# A minibinder along the strand and loop of a DUF4625 domain

The target is a DUF4625 domain-containing protein from a Bacteroidota bacterium: MHKLTLYIAGSVQLLLLLFTSSCQSDDMNFVYPVEPEILSVEVSPLQVQEFSDSLLFTISYRDGDGDIGWPEGDSLPLYIKDIRLPDADRFFISPQAPLGSQISIEGQLNVHLPNTFRLGTGSQEITRFEVWLTDRAGHQSNVVLTEEVVIYE

The starting design is a 64-residue minibinder: QYVESATIRARSADGREAELDYYYDEETGRVDMDEMLEYFFPVLGLDSDEEREAFAAAYRAALQ

Folding the sequences together gives this model.
């Protein structure tokens, strides 16, 4: 009696595990991994006068299911962090592919950062920027460190 | 703060491609999503008007 009951309980548990695993869709075939990847970041110019010129960031990326950007403006999924400062600047990205399309994309994002300044009193300072983004599934990209930027008086 | 411009290349596993430049609404930083959708129809393999209309309806509903 107990051994038969134990077998029935064990079989039900195995069937439940098989049932839960059988609902995956395996026919999605993406050109890239679904986690976003930043391929390169260019910052220009590499020498700027304090308080005068903006920095242009040109960000090349790829994403396997194209869930980059948000229809709502409060998510701010792009991060650009001046390594001298404790916090990143954050930027809105409009959707880079139609919602629900699930298509591999690569793209180039252009962003200006307008407030360039020295923290100290020397005639110039050197900084670099860390750049990353998040997709709508909550995946964080790799972090890319830019070339050095010289900020002069 | 928002992305000021973007260039997109889409690729399907069966080798279809599309390339787009987006222009932003100067007040909102948003792109024209209906225009984006039309550029994506070929790369998504949506070949018939029925498929395109069905996808467009779902896409516009998701923007709400």
């Amino acid at each position: 009696m107990h051994k038969l009951t134990l077998y029935i309980a064990g079989s039900v548990q195995l069937l439940l595990l098989l049932f839960t695993s059988s609902c995956q869709s395996d026919d999605m075939n993406f050109v890239y991994p679904v986690e976003p990847e930043i391929l390169s970041v260019e910052v220009s110019p590499l020498q700027v006068q304090e308080f005068s010129d903006s920095l242009l960031f040109t960000i090349s990326y790829r994403d396997g299911d194209g869930d980059i950007g948000w229809p709502e403006g409060d998510s701010l999924p792009l991060y650009i962090k001046d390594i001298r400062l404790p916090d990143a600047d954050r930027f809105f990205i409009s959707p880079q592919a139609p919602l629900g399309s699930q298509i591999s994309i690569e793209g180039q994002l252009n962003v200006h950062l307008p407030n360039t300044f020295r923290l100290g009193t020397g005639s110039q300072e050197i900084t670099r920027f860390e750049v990353w983004l998040t997709d709508r599934a909550g995946h964080q990209s790799n972090v890319v460190l830019t070339e050095e930027v010289v900020i002069y008086e | 703060q928002y992305v000021e411009s973007a260039t997109i290349r889409a690729r399907s596993a069966d080798g279809r491609e599309a390339e787009l430049d987006y222009y932003y609404d100067e007040e909102t930083g948003r792109v024209d999503m209906d225009e984006m959708l039309e550029y994506f129809f070929p790369v998504l393999g949506l070949d018939s008007d029925e498929e395109r209309e069905a996808f467009a309806a779902a896409y516009r509903a998701a923007l709400q």

The binder's N-terminal segment and first strand run alongside the target strand S104 to H112, making backbone hydrogen bonds, and its tip reaches target F91 and F92. Its two helices cover the target loop from P95 to I103, a largely nonpolar stretch that includes A97, P98 and L99.

All structures and outcomes here come from prediction, with nothing measured in an assay. Each candidate carries one or more substitutions and is compared with the reference, the best design so far.

## The N-terminal segment and first strand

The first candidate is Y2R+A10V. Binder Y2 rests on target F92, while A10 only grazes target I103, S104 and I105. Computed binding drops steeply. R2 still lies against F92 and V10 meets I103 and I105, but binder R11 loses its backbone hydrogen bond to target S104. A branched side chain at position 10 may disturb the strand pairing, though the two substitutions cannot be judged separately.

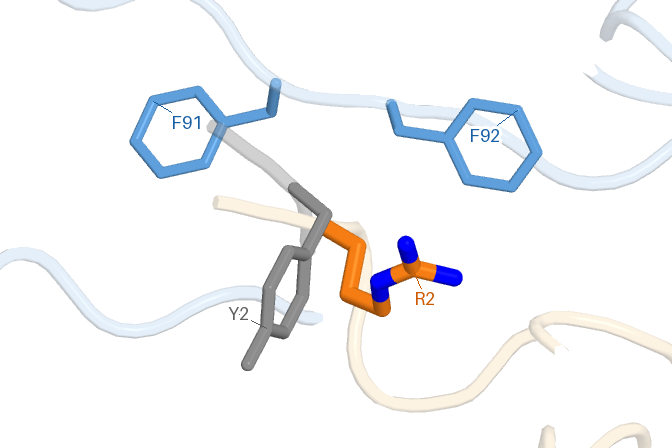
Y2R beside target F91 and F92, with the old side chain in gray, the new one in orange and target residues in blue. Throughout, dashed lines are the polar contacts of just the one model drawn; the text follows the consensus of the predictions, so the two can differ.

R9P changes a strand residue that engages target E106 through backbone hydrogen bonding, packing and a salt bridge. Computed binding falls a long way, and the model finds no reliable placement for the binder. Proline has neither an amide hydrogen nor a positive charge and fits poorly within a strand, so it probably undoes both the pairing and the salt bridge.

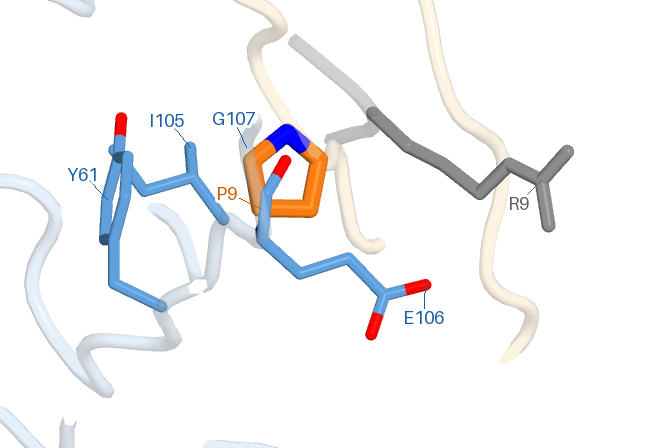
R9P, laid onto the earlier design's pose, with target Y61, I105, E106 and G107.

In Y2H+I8V, the tyrosine on target F92 changes together with the isoleucine that sits against target Q96 and I105. Computed binding goes up, and this candidate becomes the reference. H2 and V8 keep the same partners, while binder A6 gains contact with target L109 and binder Y24 with target S94. Slightly smaller side chains may let the surfaces settle together, but neither substitution can claim the gain alone.

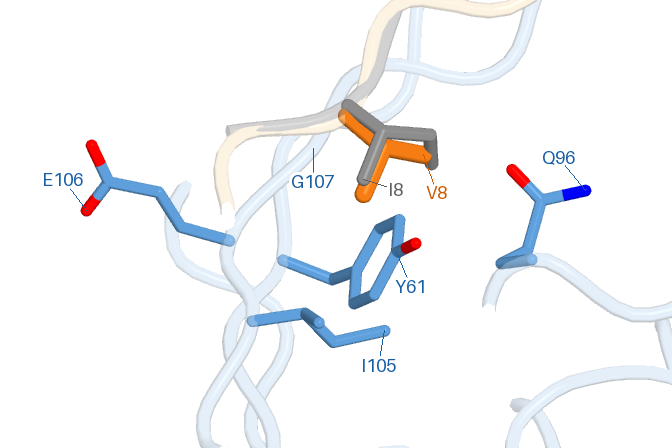
I8V among target Y61, Q96, I105, E106 and G107.

R11M replaces an arginine that hydrogen bonds to target Y32, pairs with the backbone of S104 and forms a salt bridge with E106. Computed binding holds about level, so R11 stays. Methionine keeps the backbone bond and lies against target Y32, I105 and E106. Its packing seems to make up for the lost polar interactions, which suggests the charge here is dispensable.

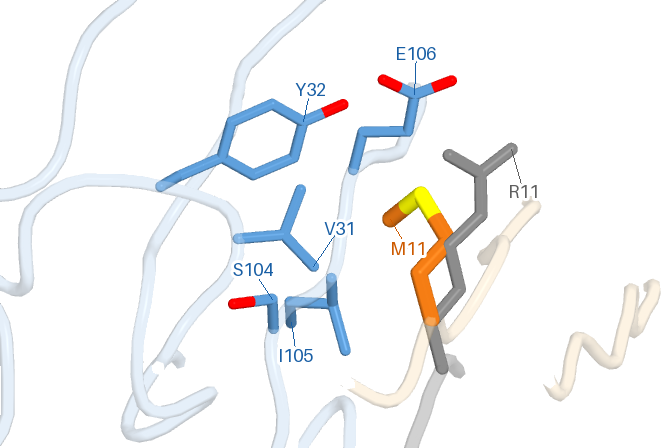
R11M with target V31, Y32, S104, I105 and E106.

## The helices over the P98 loop

F40W enlarges a ring in the first helix that touches target A97, P98 and I103. Computed binding rises, and W40 joins H2 and V8 in the reference. The tryptophan stays on A97 and P98, while binder A10 now meets I103 and binder M33 takes over from M36 on A97 and P98. The broader ring probably fills the space beside this nonpolar loop better, with its neighbours repacking around it.

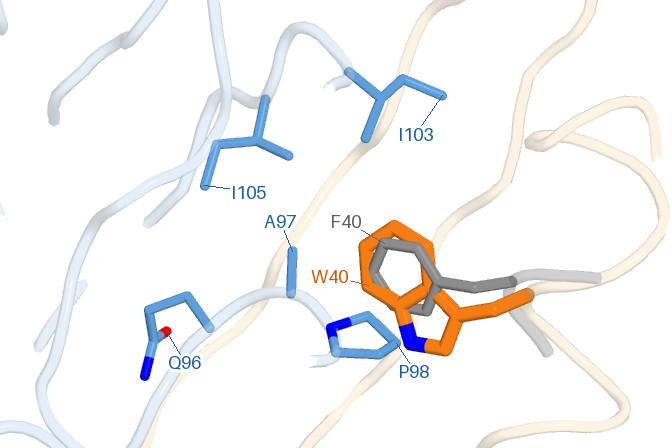
F40W with target Q96, A97, P98, I103 and I105.

L37I+Y59P alters both helices: L37 touches target P98, and Y59 covers P98 and L99. The result is a large fall in computed binding. I37 still reaches P98, but P59 has no consistent contact, and binder M33 slips from A97 and P98 to P95. Proline is the likelier culprit, since it removes an aromatic surface and interrupts helical hydrogen bonding, although it is not tested alone.

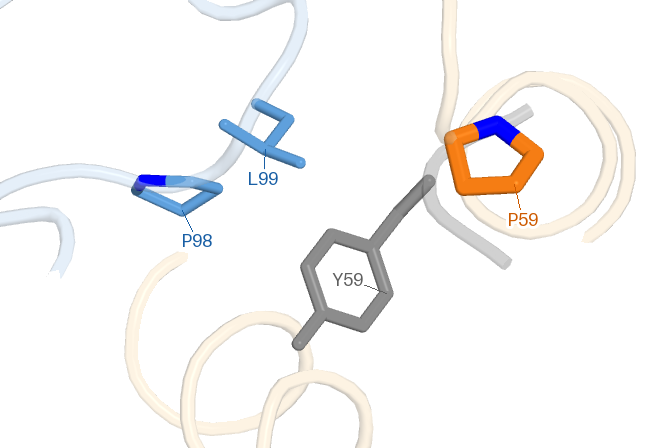
Y59P next to target P98 and L99.

M33F puts a ring in place of the methionine lying on target A97 and P98. Computed binding goes down. F33 touches a longer stretch, P95 through P98, so the contacts do not explain the loss. Perhaps a flexible chain follows the loop better than a rigid ring.

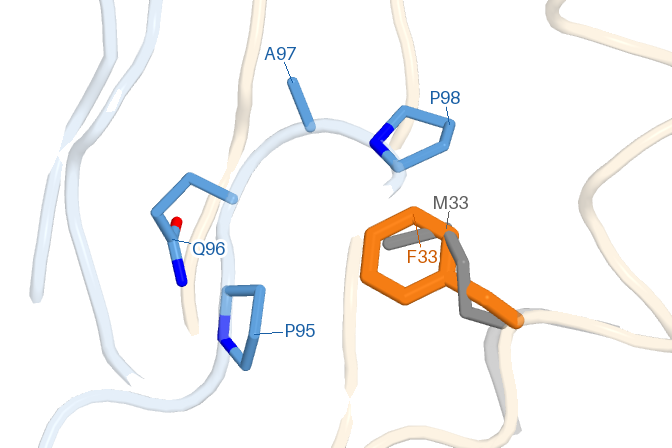
M33F along target P95, Q96, A97 and P98.

## Along the paired strands

H2N+V8H changes the histidine on target F92 and the valine on target Q96 and I105. Computed binding is much lower. N2 now makes a backbone hydrogen bond with target H112, and H8 sits against G107, pointing to a displaced N-terminal segment. A polar ring may suit the space beside I105 poorly, but asparagine at position 2 could also contribute.

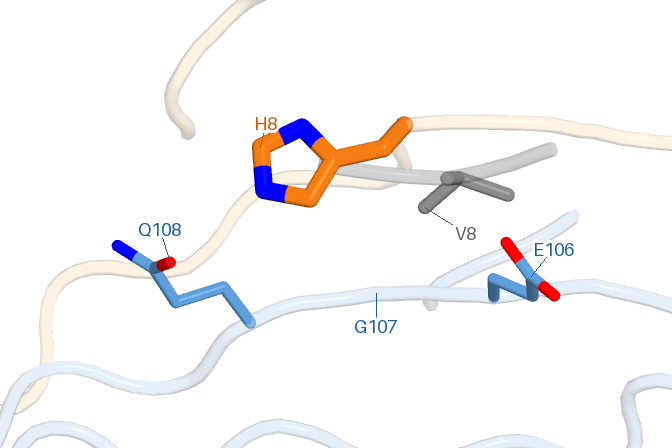
V8H, with the old binder laid onto the new pose, near target E106, G107 and Q108.

S12L enlarges a serine at the end of the binder strand that only brushes target V31 and I103. Computed binding declines sharply. L12 does pack against I103, but binder A10 loses that contact and M33 leaves A97 and P98. The added bulk appears to displace existing packing.

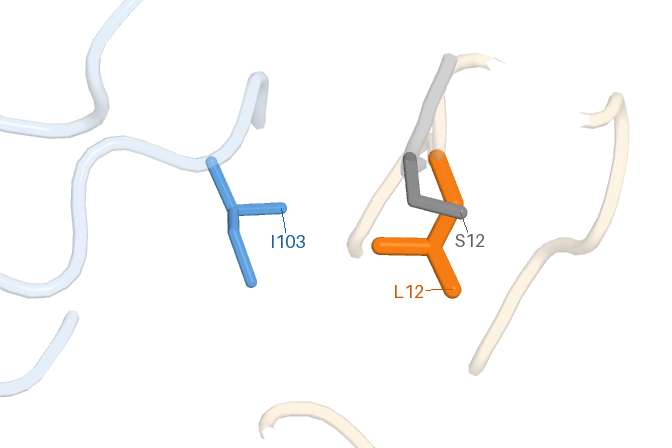
S12L beside target I103.

Q1W changes the terminal residue, which leans on target F91 and bonds to the backbone of F92. Computed binding scarcely moves, and Q1 is retained. Tryptophan keeps both interactions and reaches target D89, L113 and P114, but binder E4 loses contacts with V111 and H112. The gains and losses may simply cancel.

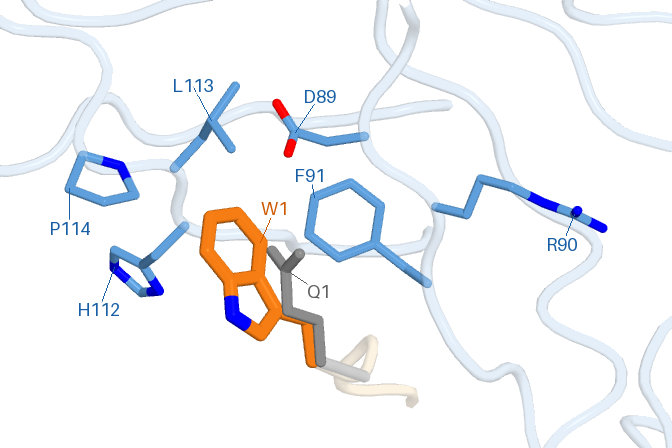
Q1W among target D89, R90, F91, H112, L113 and P114.

A6F adds a ring where alanine makes only glancing contact with target Q96 and Q108 to N110. Computed binding is essentially unchanged, and the reference keeps A6. F6 settles against target S94, Q96 and L109, while binder Y24 loses a hydrogen bond to Q96. There seems to be room for a ring, but no net benefit from filling it.

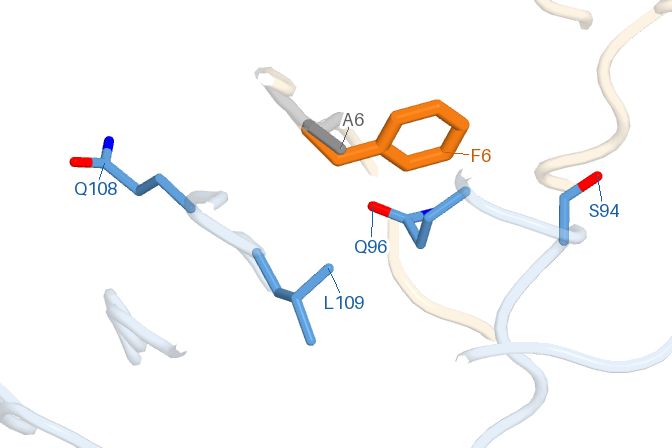
A6F with target S94, Q96, Q108 and L109.

## The binder loops facing F92 to Q96

R30Y replaces an arginine that hydrogen bonds to the backbone of target P71 and lies against F92. Computed binding stays about the same. Y30 only skims target F92 and S94, suggesting that the arginine's contacts contribute little.

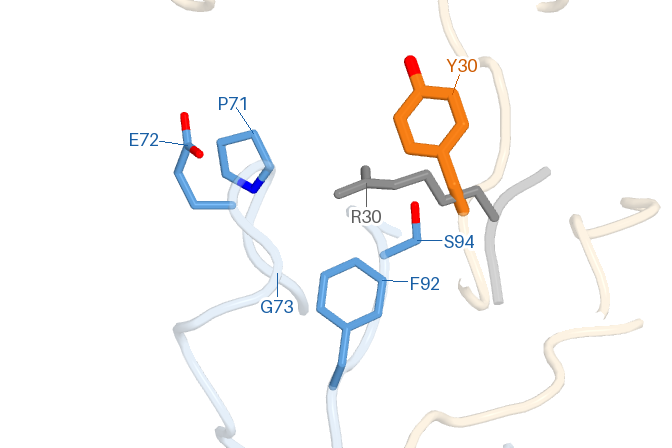
R30Y near target P71, E72, G73, F92 and S94.

R30K changes that same arginine on target P71 and F92 while keeping the positive charge. Again there is no real shift in computed binding, and R30 remains. Lysine stays on F92 and forms a salt bridge with target E72. Since arginine, lysine and tyrosine fare alike, this position is probably peripheral.

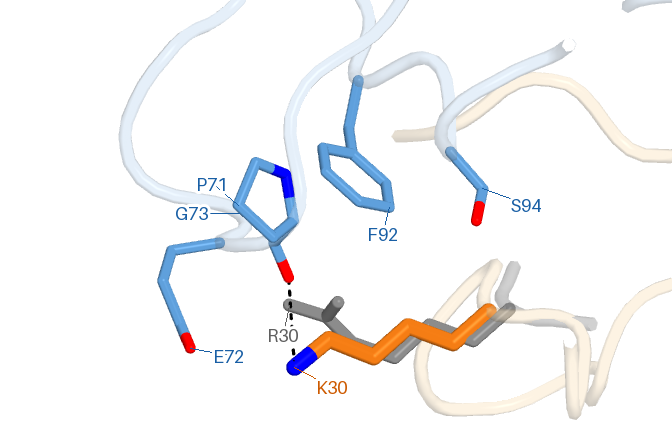
R30K near target P71, E72, G73, F92 and S94.

Y22L removes a tyrosine that packs against target Q96 and hydrogen bonds to its backbone. Computed binding goes up, and L22 is carried into the reference. Leucine itself hardly reaches Q96, but binder S5 now hydrogen bonds to it, W40 meets target I105, and V3 meets target V111. The binder's tip gives up its backbone bonds to target F92, along with the H2 packing there. The benefit looks indirect, perhaps because a smaller side chain lets the surrounding interface fit more closely.

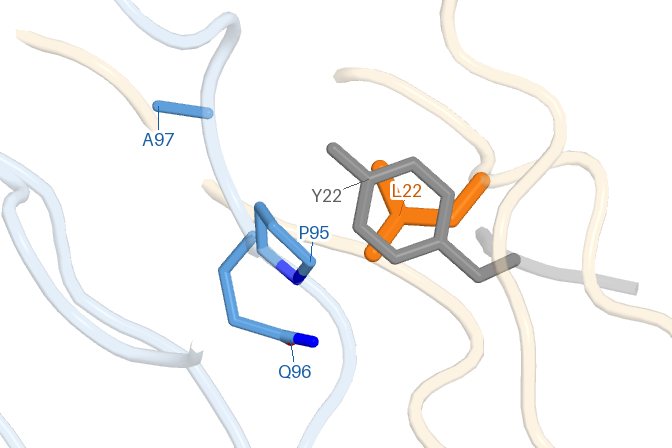
Y22L beside target P95, Q96 and A97.

## Around the P95 to I103 loop

A13H+F55Q changes an alanine touching target N29 and a phenylalanine in the second helix that covers target P98, G100 and S101. Computed binding decreases. H13 keeps the N29 contact, whereas Q55 makes little contact with the loop. Losing the aromatic cover is a plausible cause, although a cost from H13 cannot be excluded.

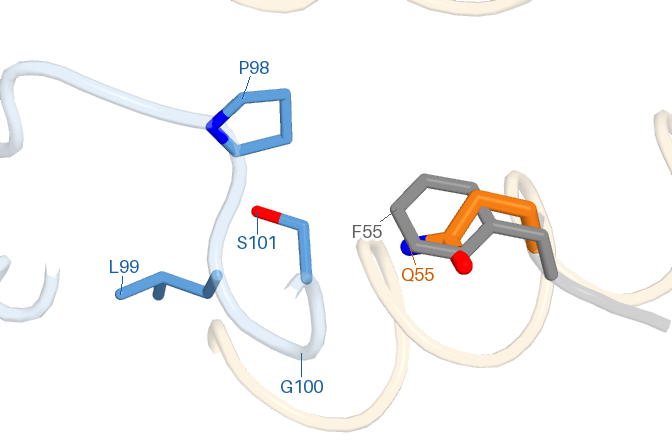
F55Q with target P98, L99, G100 and S101.

H2Q+W40F changes a histidine that now only grazes target N110, and restores phenylalanine where tryptophan touches target A97, P98 and I105. Down goes computed binding. Q2 lies on target F92, and F40 keeps A97 and P98 but trades I105 for I103. The loss agrees with the earlier gain from F40W alone, though Q2 may share in it.

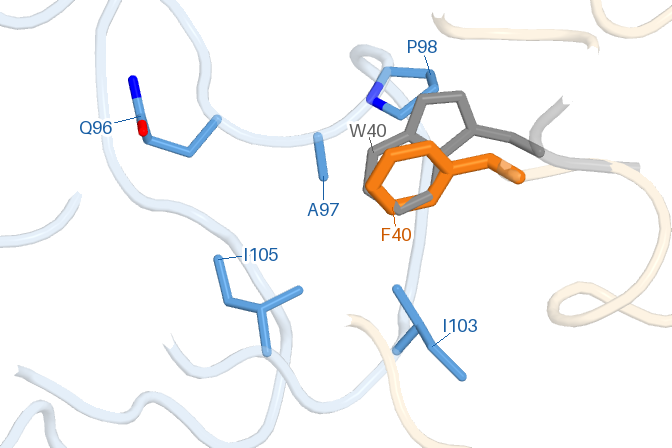
W40F with target Q96, A97, P98, I103 and I105.

In V31P+M33H, binder V31 packs on target S94 and hydrogen bonds to it through its own backbone, while M33 rests on target A97 and P98. Computed binding suffers a large drop. P31 is left barely in reach of S94, and H33 has no stable partner. Proline constrains the binder loop and histidine puts a polar ring at a nonpolar patch, so either or both could be responsible.

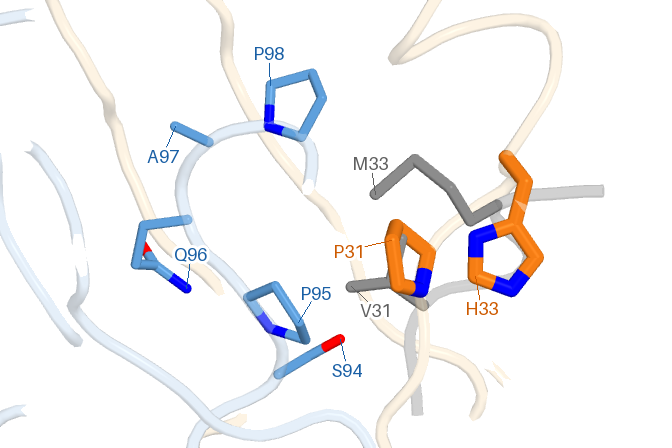
V31P+M33H along target S94, P95, Q96, A97 and P98.

S12W places a large ring at the serine that lightly touches target V31 and I103. Computed binding goes down by a wide margin. W12 contacts I103, while binder W40 loses I105. As with leucine, bulk here probably crowds the place where strand and helix meet the target. The tip's backbone bonds to target F92 return, as in the preceding three candidates, without rescuing any of them.

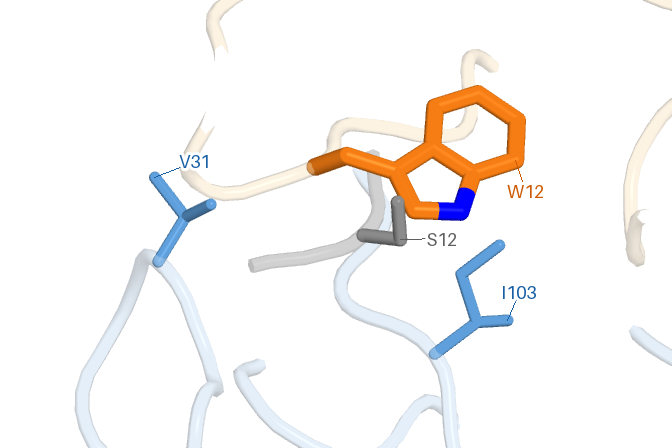
S12W beside target V31 and I103.

## What the interface asks of a binder

The best design overall carries Y2H+I8V+Y22L+F40W. Its computed binding is far above that of the starting design, and its interface is predicted with confidence.

Its sequence is: QHVESATVRARSADGREAELDLYYDEETGRVDMDEMLEYWFPVLGLDSDEEREAFAAAYRAALQ

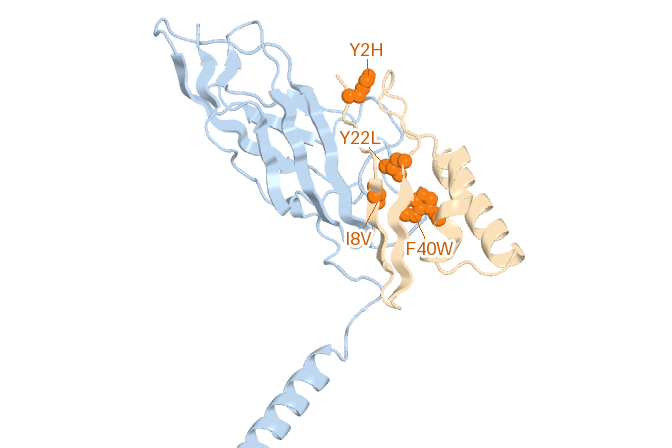
The final complex, with the target in pale blue, the binder in pale orange and side chains that differ from the start as orange spheres.

The predictions favor a binder that pairs with the target strand while covering the adjacent loop with nonpolar side chains. Backbone bonds from binder E4, R9 and R11 to target N110, E106 and S104 hold the register. Binder V3 sits among target F91, F92, I93, L109 and V111, and a compact aliphatic residue at position 8 suits target I105. The charge on binder R11 appears optional.

Over the loop, they favor tryptophan at binder position 40 and flexible methionine at 33, both on target A97 and P98. Binder L37 and the aromatic F55 and Y59 also cover P98, while A62 and L63 meet target L99, and V43 and L44 meet target I103. These supporting residues are either untested or changed only in pairs. Leucine is preferred to tyrosine at binder position 22, and small serine to bulky residues at 12.

The predictions argue against proline in the paired strand and, less directly, in the second helix or the loop facing target S94. Polar replacements at binder positions 8, 33 and 55 also accompany losses, each alongside another substitution. Extra contacts at positions 1, 6 and 30 bring no computed gain, so fit around the target's P98 loop seems to matter more than added surface.